Designing a minibinder against an Erythrobacter DUF2059 domain-containing protein

Target sequence: MHWIKTLSLAGAALSLPTVGHAQTADLIACMEGGYSEADQATIDRYVSEFSINDDSLAQALGMALGTRLEECAGPDAEEETVILLAQHRFALLSEKGIEASRPDVVEVVRRIDTLLSNEDRARFMKLFSIMVFGDPETGKQSGLNEEDVDWFSNVIIDEPVNGSIEQSEYIGAYLAARVLRETALEQLAPE

Starting binder: MESFEEIREKIENDGSNSLEKIRNEVRELLKNGENIKTAIVYFFIYLLLFIEFPPRKIYKIIFKK

Structure prediction before any mutation:
């Protein structure tokens, strides 16, 4: 603490990165460790035994991360910062859980990432996000028009794995977790 | 707080229920002095349900009109 006060007069802040990005990176890094043995075991179990139907593991994860969120965010943190850090960490751990247990799902999503043009991929993810999480402007799914729904339908009609309902659920969960992680990161560190 | 089944019904059946609405609810819980662990558990239940239902939501949008 005292060395920071020393730097405030000398203009050391002139060489600092933008406050938002540097602070965000520190907060995210803080959430990567520092857990008790019991809380770390809960996090490890969430990842190793990930299931979209297991609300008891999600409850346990919330308990484990809640303590660390207070520690990392600090006593003066805004509620929005706490919420965004929680969203980011939940999403990251969910992605890791799916990656560990469902390589078939990861492969399908990799194909979306590589076979669509950058423009088509962005449009796909935007429409997916509205369908699942609601339009960020209105908070509703009603922002979709018929052309967008038809376009989105045509993208998914050629599923490379026309597999089980469960596979489709985990593909959706993986993409949803990606949206959650990316939107939290963007909102934590706006341009 | 709502029970898990009440939350599941809202997400599954209510097209106006959105991530921003849920984040606002959690924000209000924290502003009102709720225990952070309680608020985060509530938030994670919602987040899990949001990632559980994308195929059902997408199917309803594409084929239900």
């Amino acid at each position: 603490m005292h060395w920071i006060k020393t730097l405030s007069l000398a203009g050391a802040a002139l060489s600092l990165p933008t406050v938002g990005h540097a602070q965000t990176a520190d907060l995210i890094a803080c959430m990567e460790g520092g857990y008790s043995e019991a809380d770390q075991a809960t996090i490890d179990r969430y990842v190793s035994e990930f299931s979209i139907n297991d609300d008891s593991l999600a409850q346990a994860l919330g308990m484990a991360l809640g303590t660390r969120l207070e520690e990392c965010a600090g006593p003066d943190a805004e509620e929005e910062t706490v919420i965004l850090l929680a969203q980011h960490r939940f999403a990251l751990l969910s992605e890791k859980g799916i990656e560990a247990s469902r390589p078939d799902v990861v492969e399908v999503v990799r194909r979306i990432d590589t076979l669509l043009s950058n423009e088509d991929r962005a449009r796909f993810m935007k429409l997916f996000s509205i369908m699942v999480f609601g339009d960020p402007e209105t908070g509703k799914q009603s922002g979709l028009n018929e052309e967008d729904v038809d376009w989105f339908s045509n993208v998914i009609i050629d599923e490379p794995v026309n597999g089980s309902i469960e596979q489709s659920e985990y593909i959706g969960a993986y993409l949803a977790a990606r949206v959650l992680r990316e939107t939290a990161l963007e909102q934590l560190a706006p341009e | 707080m709502e029970s898990f089944e009440e939350i599941r019904e809202k997400i599954e059946n209510d097209g106006s229920n959105s991530l921003e609405k849920i984040r606002n609810e959690v924000r209000e819980l924290l502003k009102n002095g709720e225990n952070i662990k309680t608020a985060i558990v509530y938030f994670f239940i919602y987040l899990l349900l949001f990632i559980e239902f994308p195929p059902r939501k997408i199917y309803k949008i594409i084929f239900k009109k």

The site on this DUF2059 protein is mostly helical, with hydrophobic residues such as I83, F90, M131 and F152 among polar ones such as D55, E80 and Q87. The 65-residue binder meets it mainly through its second and third helices. Every structure and binding outcome here is computed, not measured. Substitutions are always in the binder, and the residues they touch belong to the target.

1. The first mutant changes F to Q at position 44 and P to S at position 55, both in helix 3. F44 touches target L61, G62, L65, A86 and F90, and P55 touches S168 and E169. Predicted binding is far worse. Q44 keeps only G62 and F90, and S55 only E169. Burying a polar amide may be costly, though neither substitution is tested alone.

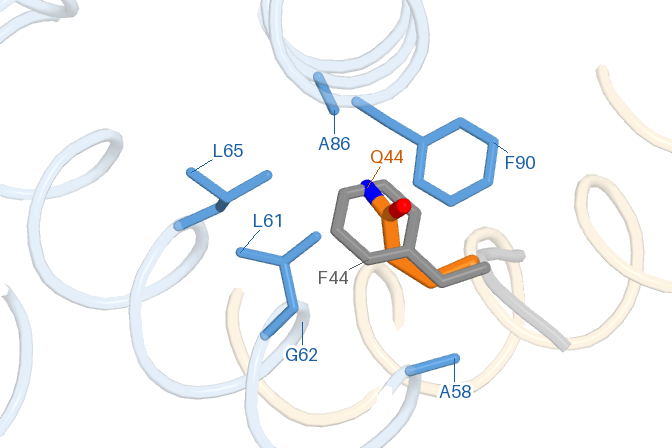
F to Q at position 44, old side chain gray and new orange, with target L61, L65 and F90 in blue. Only one of the repeated predictions is pictured each time, with dashes for its possible hydrogen bonds; the discussion ignores those that don't recur across predictions.

2. Next come I to L at position 36, P to W at 54 and K to L at 65. I36 contacts target E70 and V82, P54 contacts F128, V132 and G172, and K65 grazes V149. The modelled interface deteriorates sharply. L36 loses V82, while W54 lies against M131 and hydrogen-bonds to the V132 backbone. Tryptophan may be too bulky for proline's spot.

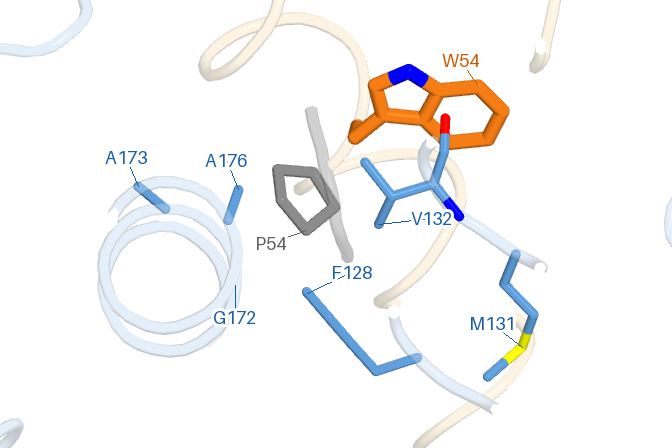
P to W at position 54, with target F128, M131 and V132.

3. This mutant pairs L to M at position 19, in helix 2, with F to H at 43. L19 touches target F133 and L180, and F43 rests on I83, A86 and Q87. The predicted effect is strongly negative. No reliable binding arrangement emerges, so contacts cannot explain why.

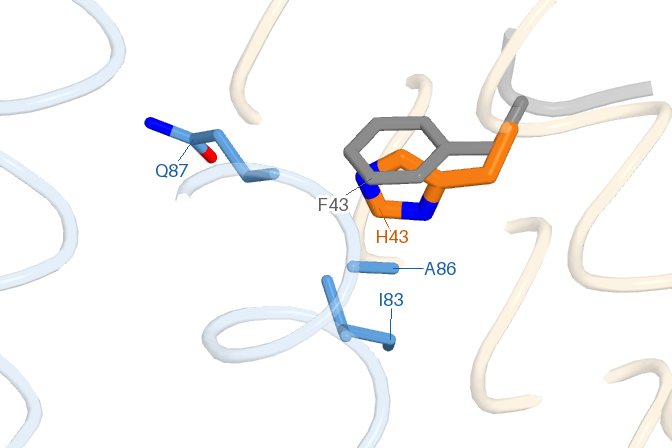
F to H at position 43, overlaid on the earlier pose, with target I83, A86 and Q87.

4. Helix 3 takes F to L at position 44, P to G at 54, K to R at 57 and I to F at 62. The old residues' partners include target F90, F128, the V132 backbone and F152, respectively. The set is predicted to weaken binding greatly. The binder's placement is too uncertain to suggest a cause.

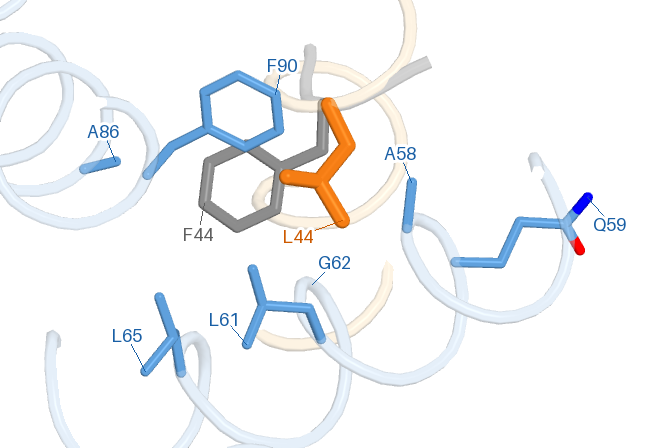
F to L at position 44, overlaid on the earlier pose, with target L65, A86 and F90.

5. Here the substitutions are V to S at position 41, F to A at 44 and I to F at 58. V41 and F44 both touch target G62, and I58 meets F128, M131, V132 and F152. The mutant is predicted to bind better and becomes the running best. F58 gives up V132 but reaches I156 and I171, while A44 keeps only F90. Fuller hydrophobic packing at 58 may outweigh the contacts shed at 44.

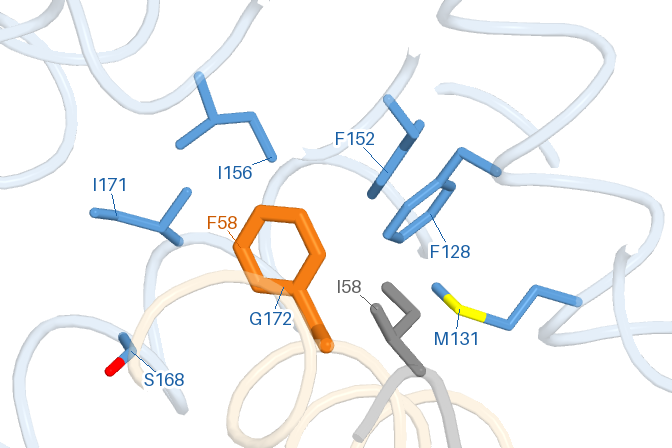
I to F at position 58, with target F128, F152, I156 and I171.

6. F to H at position 53 accompanies P to A at 55. F53 has no consistent partner, and P55 touches target E169. The modelled interface improves, and both are carried forward. H53 brushes Q141, and A55 adds A173. Alanine may suit the helix better than proline, and histidine may suit a loosely packed position.

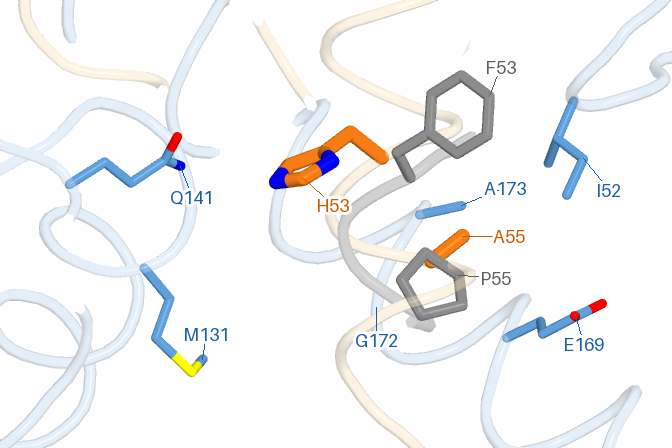
P to A at position 55 and F to H at 53, with target Q141, E169 and A173.

7. The next mutant has I to V at position 36 and I to F at 61. I36 lies against target G66 and E70, and I61 against M131 and F152. Both are predicted to be tolerated together, without clear gain, so the running best stands. V36 keeps its partners, and F61 spreads onto V149, S153 and I156, extra contact that the outcome does not reflect.

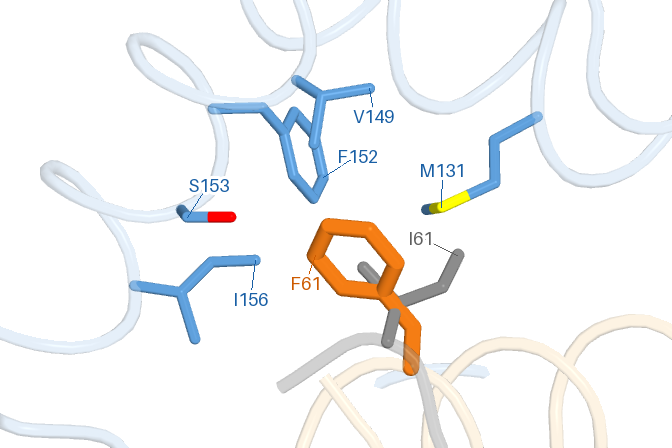
I to F at position 61, with target M131, V149 and F152.

8. I to L at position 45 comes with F to D at 50 and A to S at 55. I45 touches target Q59, binder F50 skims V132, A176 and L180, and A55 meets E169 and A173. The predicted effect is negative. D50 now contacts target F133, which binder L19 loses. A carboxylate probably fits poorly among these nonpolar neighbours.

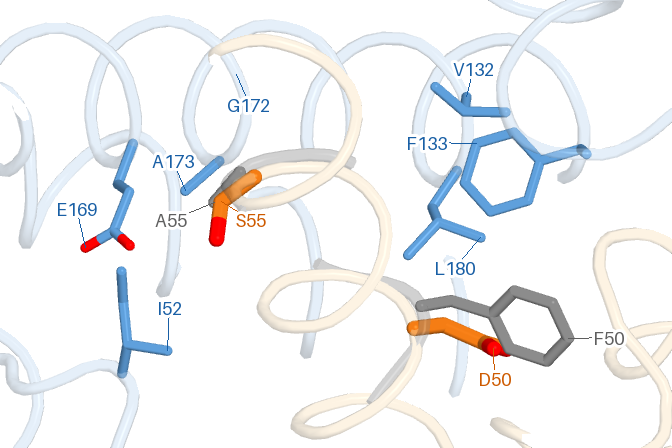
A to S at position 55 and F to D at 50, with target F133, E169 and A173.

9. This mutant combines K to P at position 37, F to L at 50, P to G at 54 and I to F at 61. K37 touches target M63, G66 and T67, binder F50 grazes V132, P54 meets V132 and A176, and I61 meets M131 and F152. The combination is predicted to strengthen binding and becomes the running best. L50 reaches F133, F61 adds V149, and binder N17 gains a backbone hydrogen bond to target F133. Since G54 and F61 each appeared in discarded mutants, their value may depend on context.

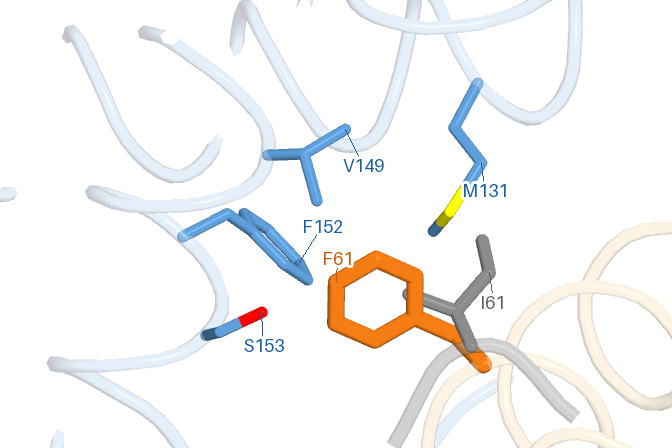
I to F at position 61, with target M131, V149, F152 and S153.

10. Now come F to V at position 4, I to L at 36, I to Q at 40 and L to F at 47. F4 brushes target D55, I36 and I40 share G66 and V82, and L47 touches Q87, F90 and L180. The modelled interface deteriorates. Q40 loses V82 and A86, and F47 loses L180. A polar residue in place of tightly packed I40 is one plausible cause.

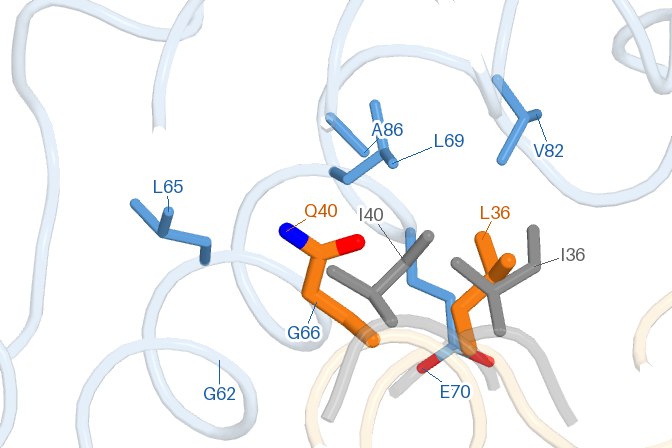
I to Q at position 40 and I to L at 36, with target G66, V82 and A86.

11. The substitutions are D to H at position 14, S to E at 18 and V to I at 26. D14 and S18 lightly touch the target around Q141 and F133, and V26 rests on I83. Predicted binding is essentially unchanged, and none is kept. I26 holds I83 while H14 and E18 make little or no contact, so little seems at stake.

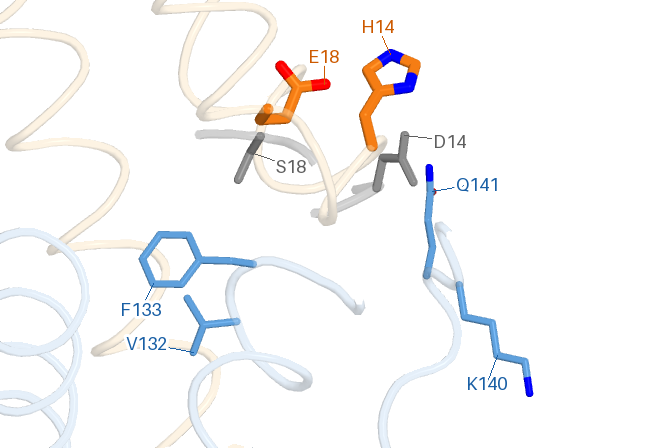
D to H at position 14 and S to E at 18, with target F133, K140 and Q141.

12. P to L at position 37 joins L to M at 48 and F to N at 61. P37 touches target G66 and T67, L48 touches target F50, I52 and A58, and F61 covers M131, V149, F152 and S153. The mutant is predicted to bind worse. M48 adds Y46 and F90, but N61 retains only M131. Losing the ring's hydrophobic packing likely outweighs that gain.

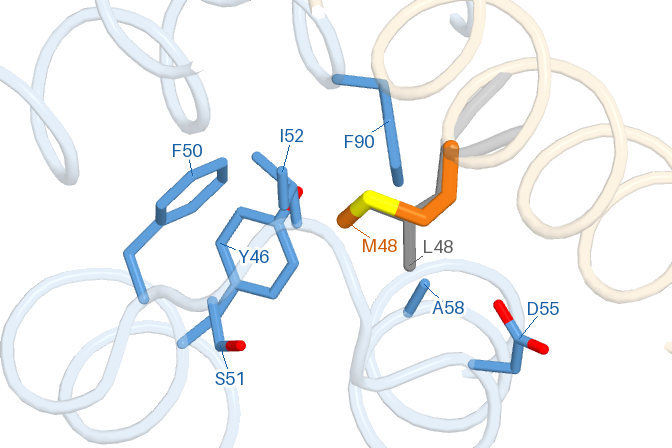
L to M at position 48, with target Y46, F50, I52 and F90.

13. This mutant carries L to Q at position 48, E to R at 52 and Y to W at 59. L48 and E52 both contact target I52, and Y59 lies along I165, S168 and E169. The predicted effect is neutral, leaving the running best in place. Q48 hydrogen-bonds to Y46 and the backbone of S51 and I52, and R52 forms a salt bridge with D55. These bonds may only repay the cost of stripping water from polar groups.

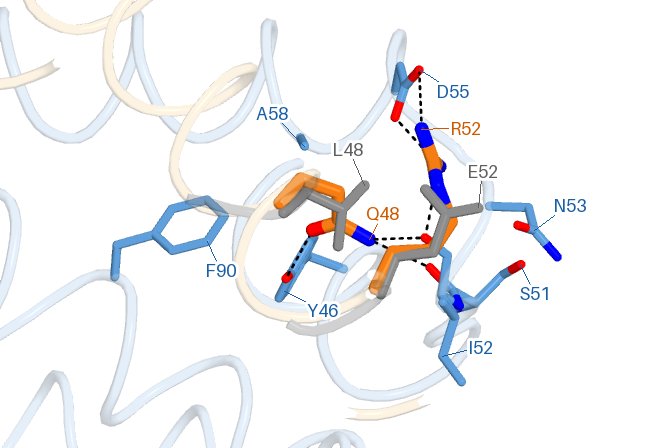
L to Q at position 48 and E to R at 52, with target Y46, I52 and D55.

14. All three helices change: R to M at position 8, L to F at 30, L to K at 47 and A to L at 55. R8 forms a salt bridge with target D55, L30 touches E79 and V82, L47 sits against F90 and L180, and A55 against E169 and A173. This is predicted to be severely damaging. No dependable pose results, so a lost salt bridge, a buried charge and crowding remain guesses.

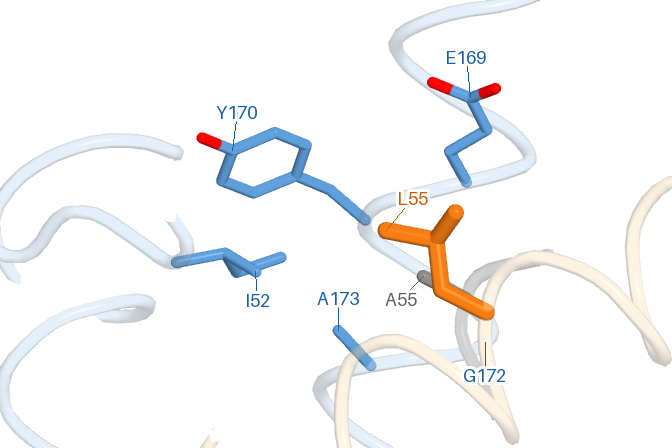
A to L at position 55, with target E169, G172 and A173.

15. Next are N to E at position 17, V to I at 26, S to G at 41 and I to L at 51. N17 hydrogen-bonds to target F133 and G139, V26 touches I83, S41 touches Q59 and M63, and I51 meets A173, A177 and L180. Predicted binding holds level, and the running best stays. E17 loses both bonds and L51 settles on A176 and A177, suggesting those loop bonds are dispensable.

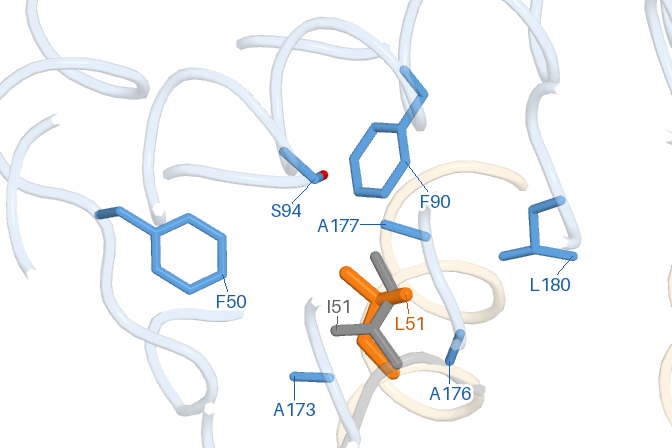
I to L at position 51, with target A173, A176, A177 and L180.

16. R to Q at position 23 is paired with F to Y at 43. R23 hydrogen-bonds to target Q87 and Q187, and F43 contacts I83, A86 and Q87. The pair is predicted to be tolerated but brings no advantage and is dropped. Q23 loses Q187, while Y43 gains a hydrogen bond to Q87, perhaps an even trade.

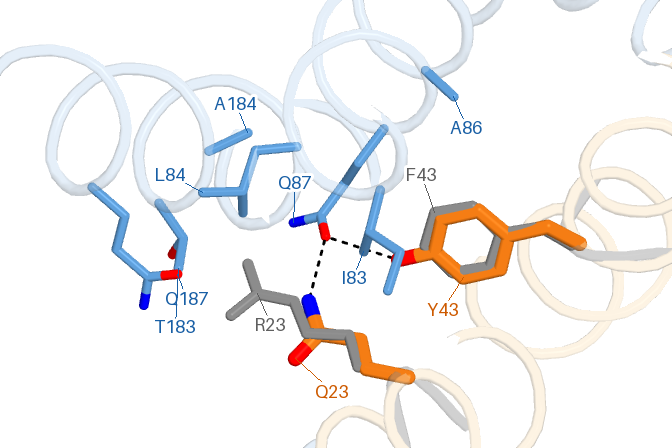
R to Q at position 23 and F to Y at 43, with target I83, Q87 and Q187.

17. This mutant makes K to Q at position 31, P to M at 37 and Y to F at 59. K31 touches target E79, P37 touches G66 and T67, and Y59 touches I165, S168 and E169. The modelled interface is about as good, and the running best remains. M37 shifts to M63, and F59 keeps I165 and E169, so tyrosine's hydroxyl seems unnecessary.

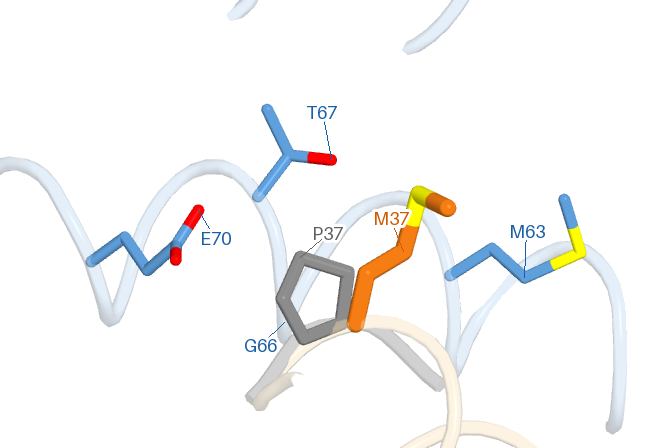
P to M at position 37, with target M63, G66 and T67.

18. L to K at position 19 comes with S to V at 41, Y to R at 42 and F to H at 43. L19 contacts target Q87 and L180, S41 and Y42 lie by Q59, and F43 covers I83, A86 and Q87. Together they are predicted to weaken binding. K19 moves to F133, H43 keeps only I83, and binder R23 loses its bond to Q87. As in mutant 3, positions 19 and 43 change together, suggesting that at least one matters.

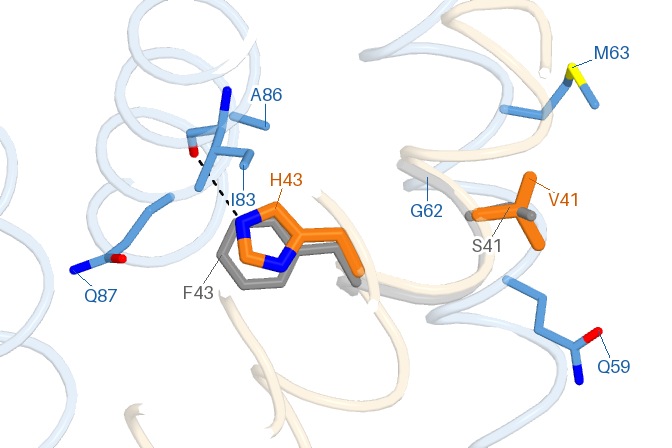
F to H at position 43 and S to V at 41, with target Q59, M63, I83 and Q87.

The best design overall is mutant 9, which also carries the substitutions of mutants 5 and 6 and is predicted to bind far better than the start.

Final binder: MESFEEIREKIENDGSNSLEKIRNEVRELLKNGENIPTAISYFAIYLLLLIEHGARKFYKFIFKK

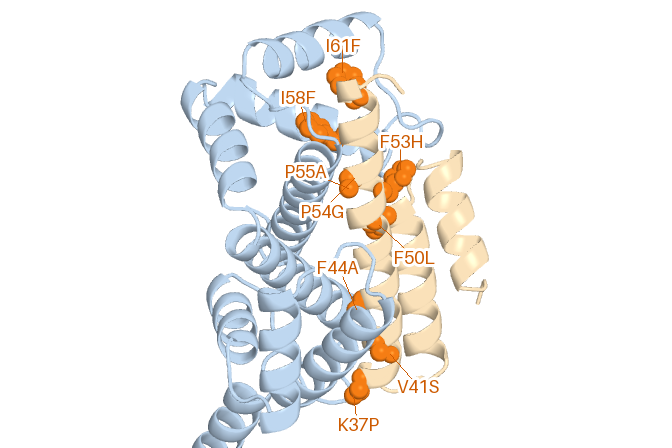
The final complex, target pale blue and binder pale orange, with side chains that differ from the start as orange spheres.

For this target, the predictions favor a hydrophobic face along binder helix 3: I40 against target V82 and A86, an aromatic ring at 43 over I83, and aliphatic residues at 47, 50 and 51 facing F90, F133 and A177. Further along, they favor phenylalanines at 58 and 61 around target F152. Helix 2 contributes L19 against target L180 and a hydrogen-bonding side chain at 23 for Q87. Small residues at binder positions 44, 54 and 55 suit the best combination, while 26, 37 and 59 accept alternatives.

The predictions disfavor mutants with charges at 19, 47 or 50, polar amides at 40, 44 or 61, histidine at 43, or bulk at 54 or 55. Extra hydrogen bonds around binder position 48 bring no predicted gain. Because every mutant combines substitutions, these preferences are inferences from combinations.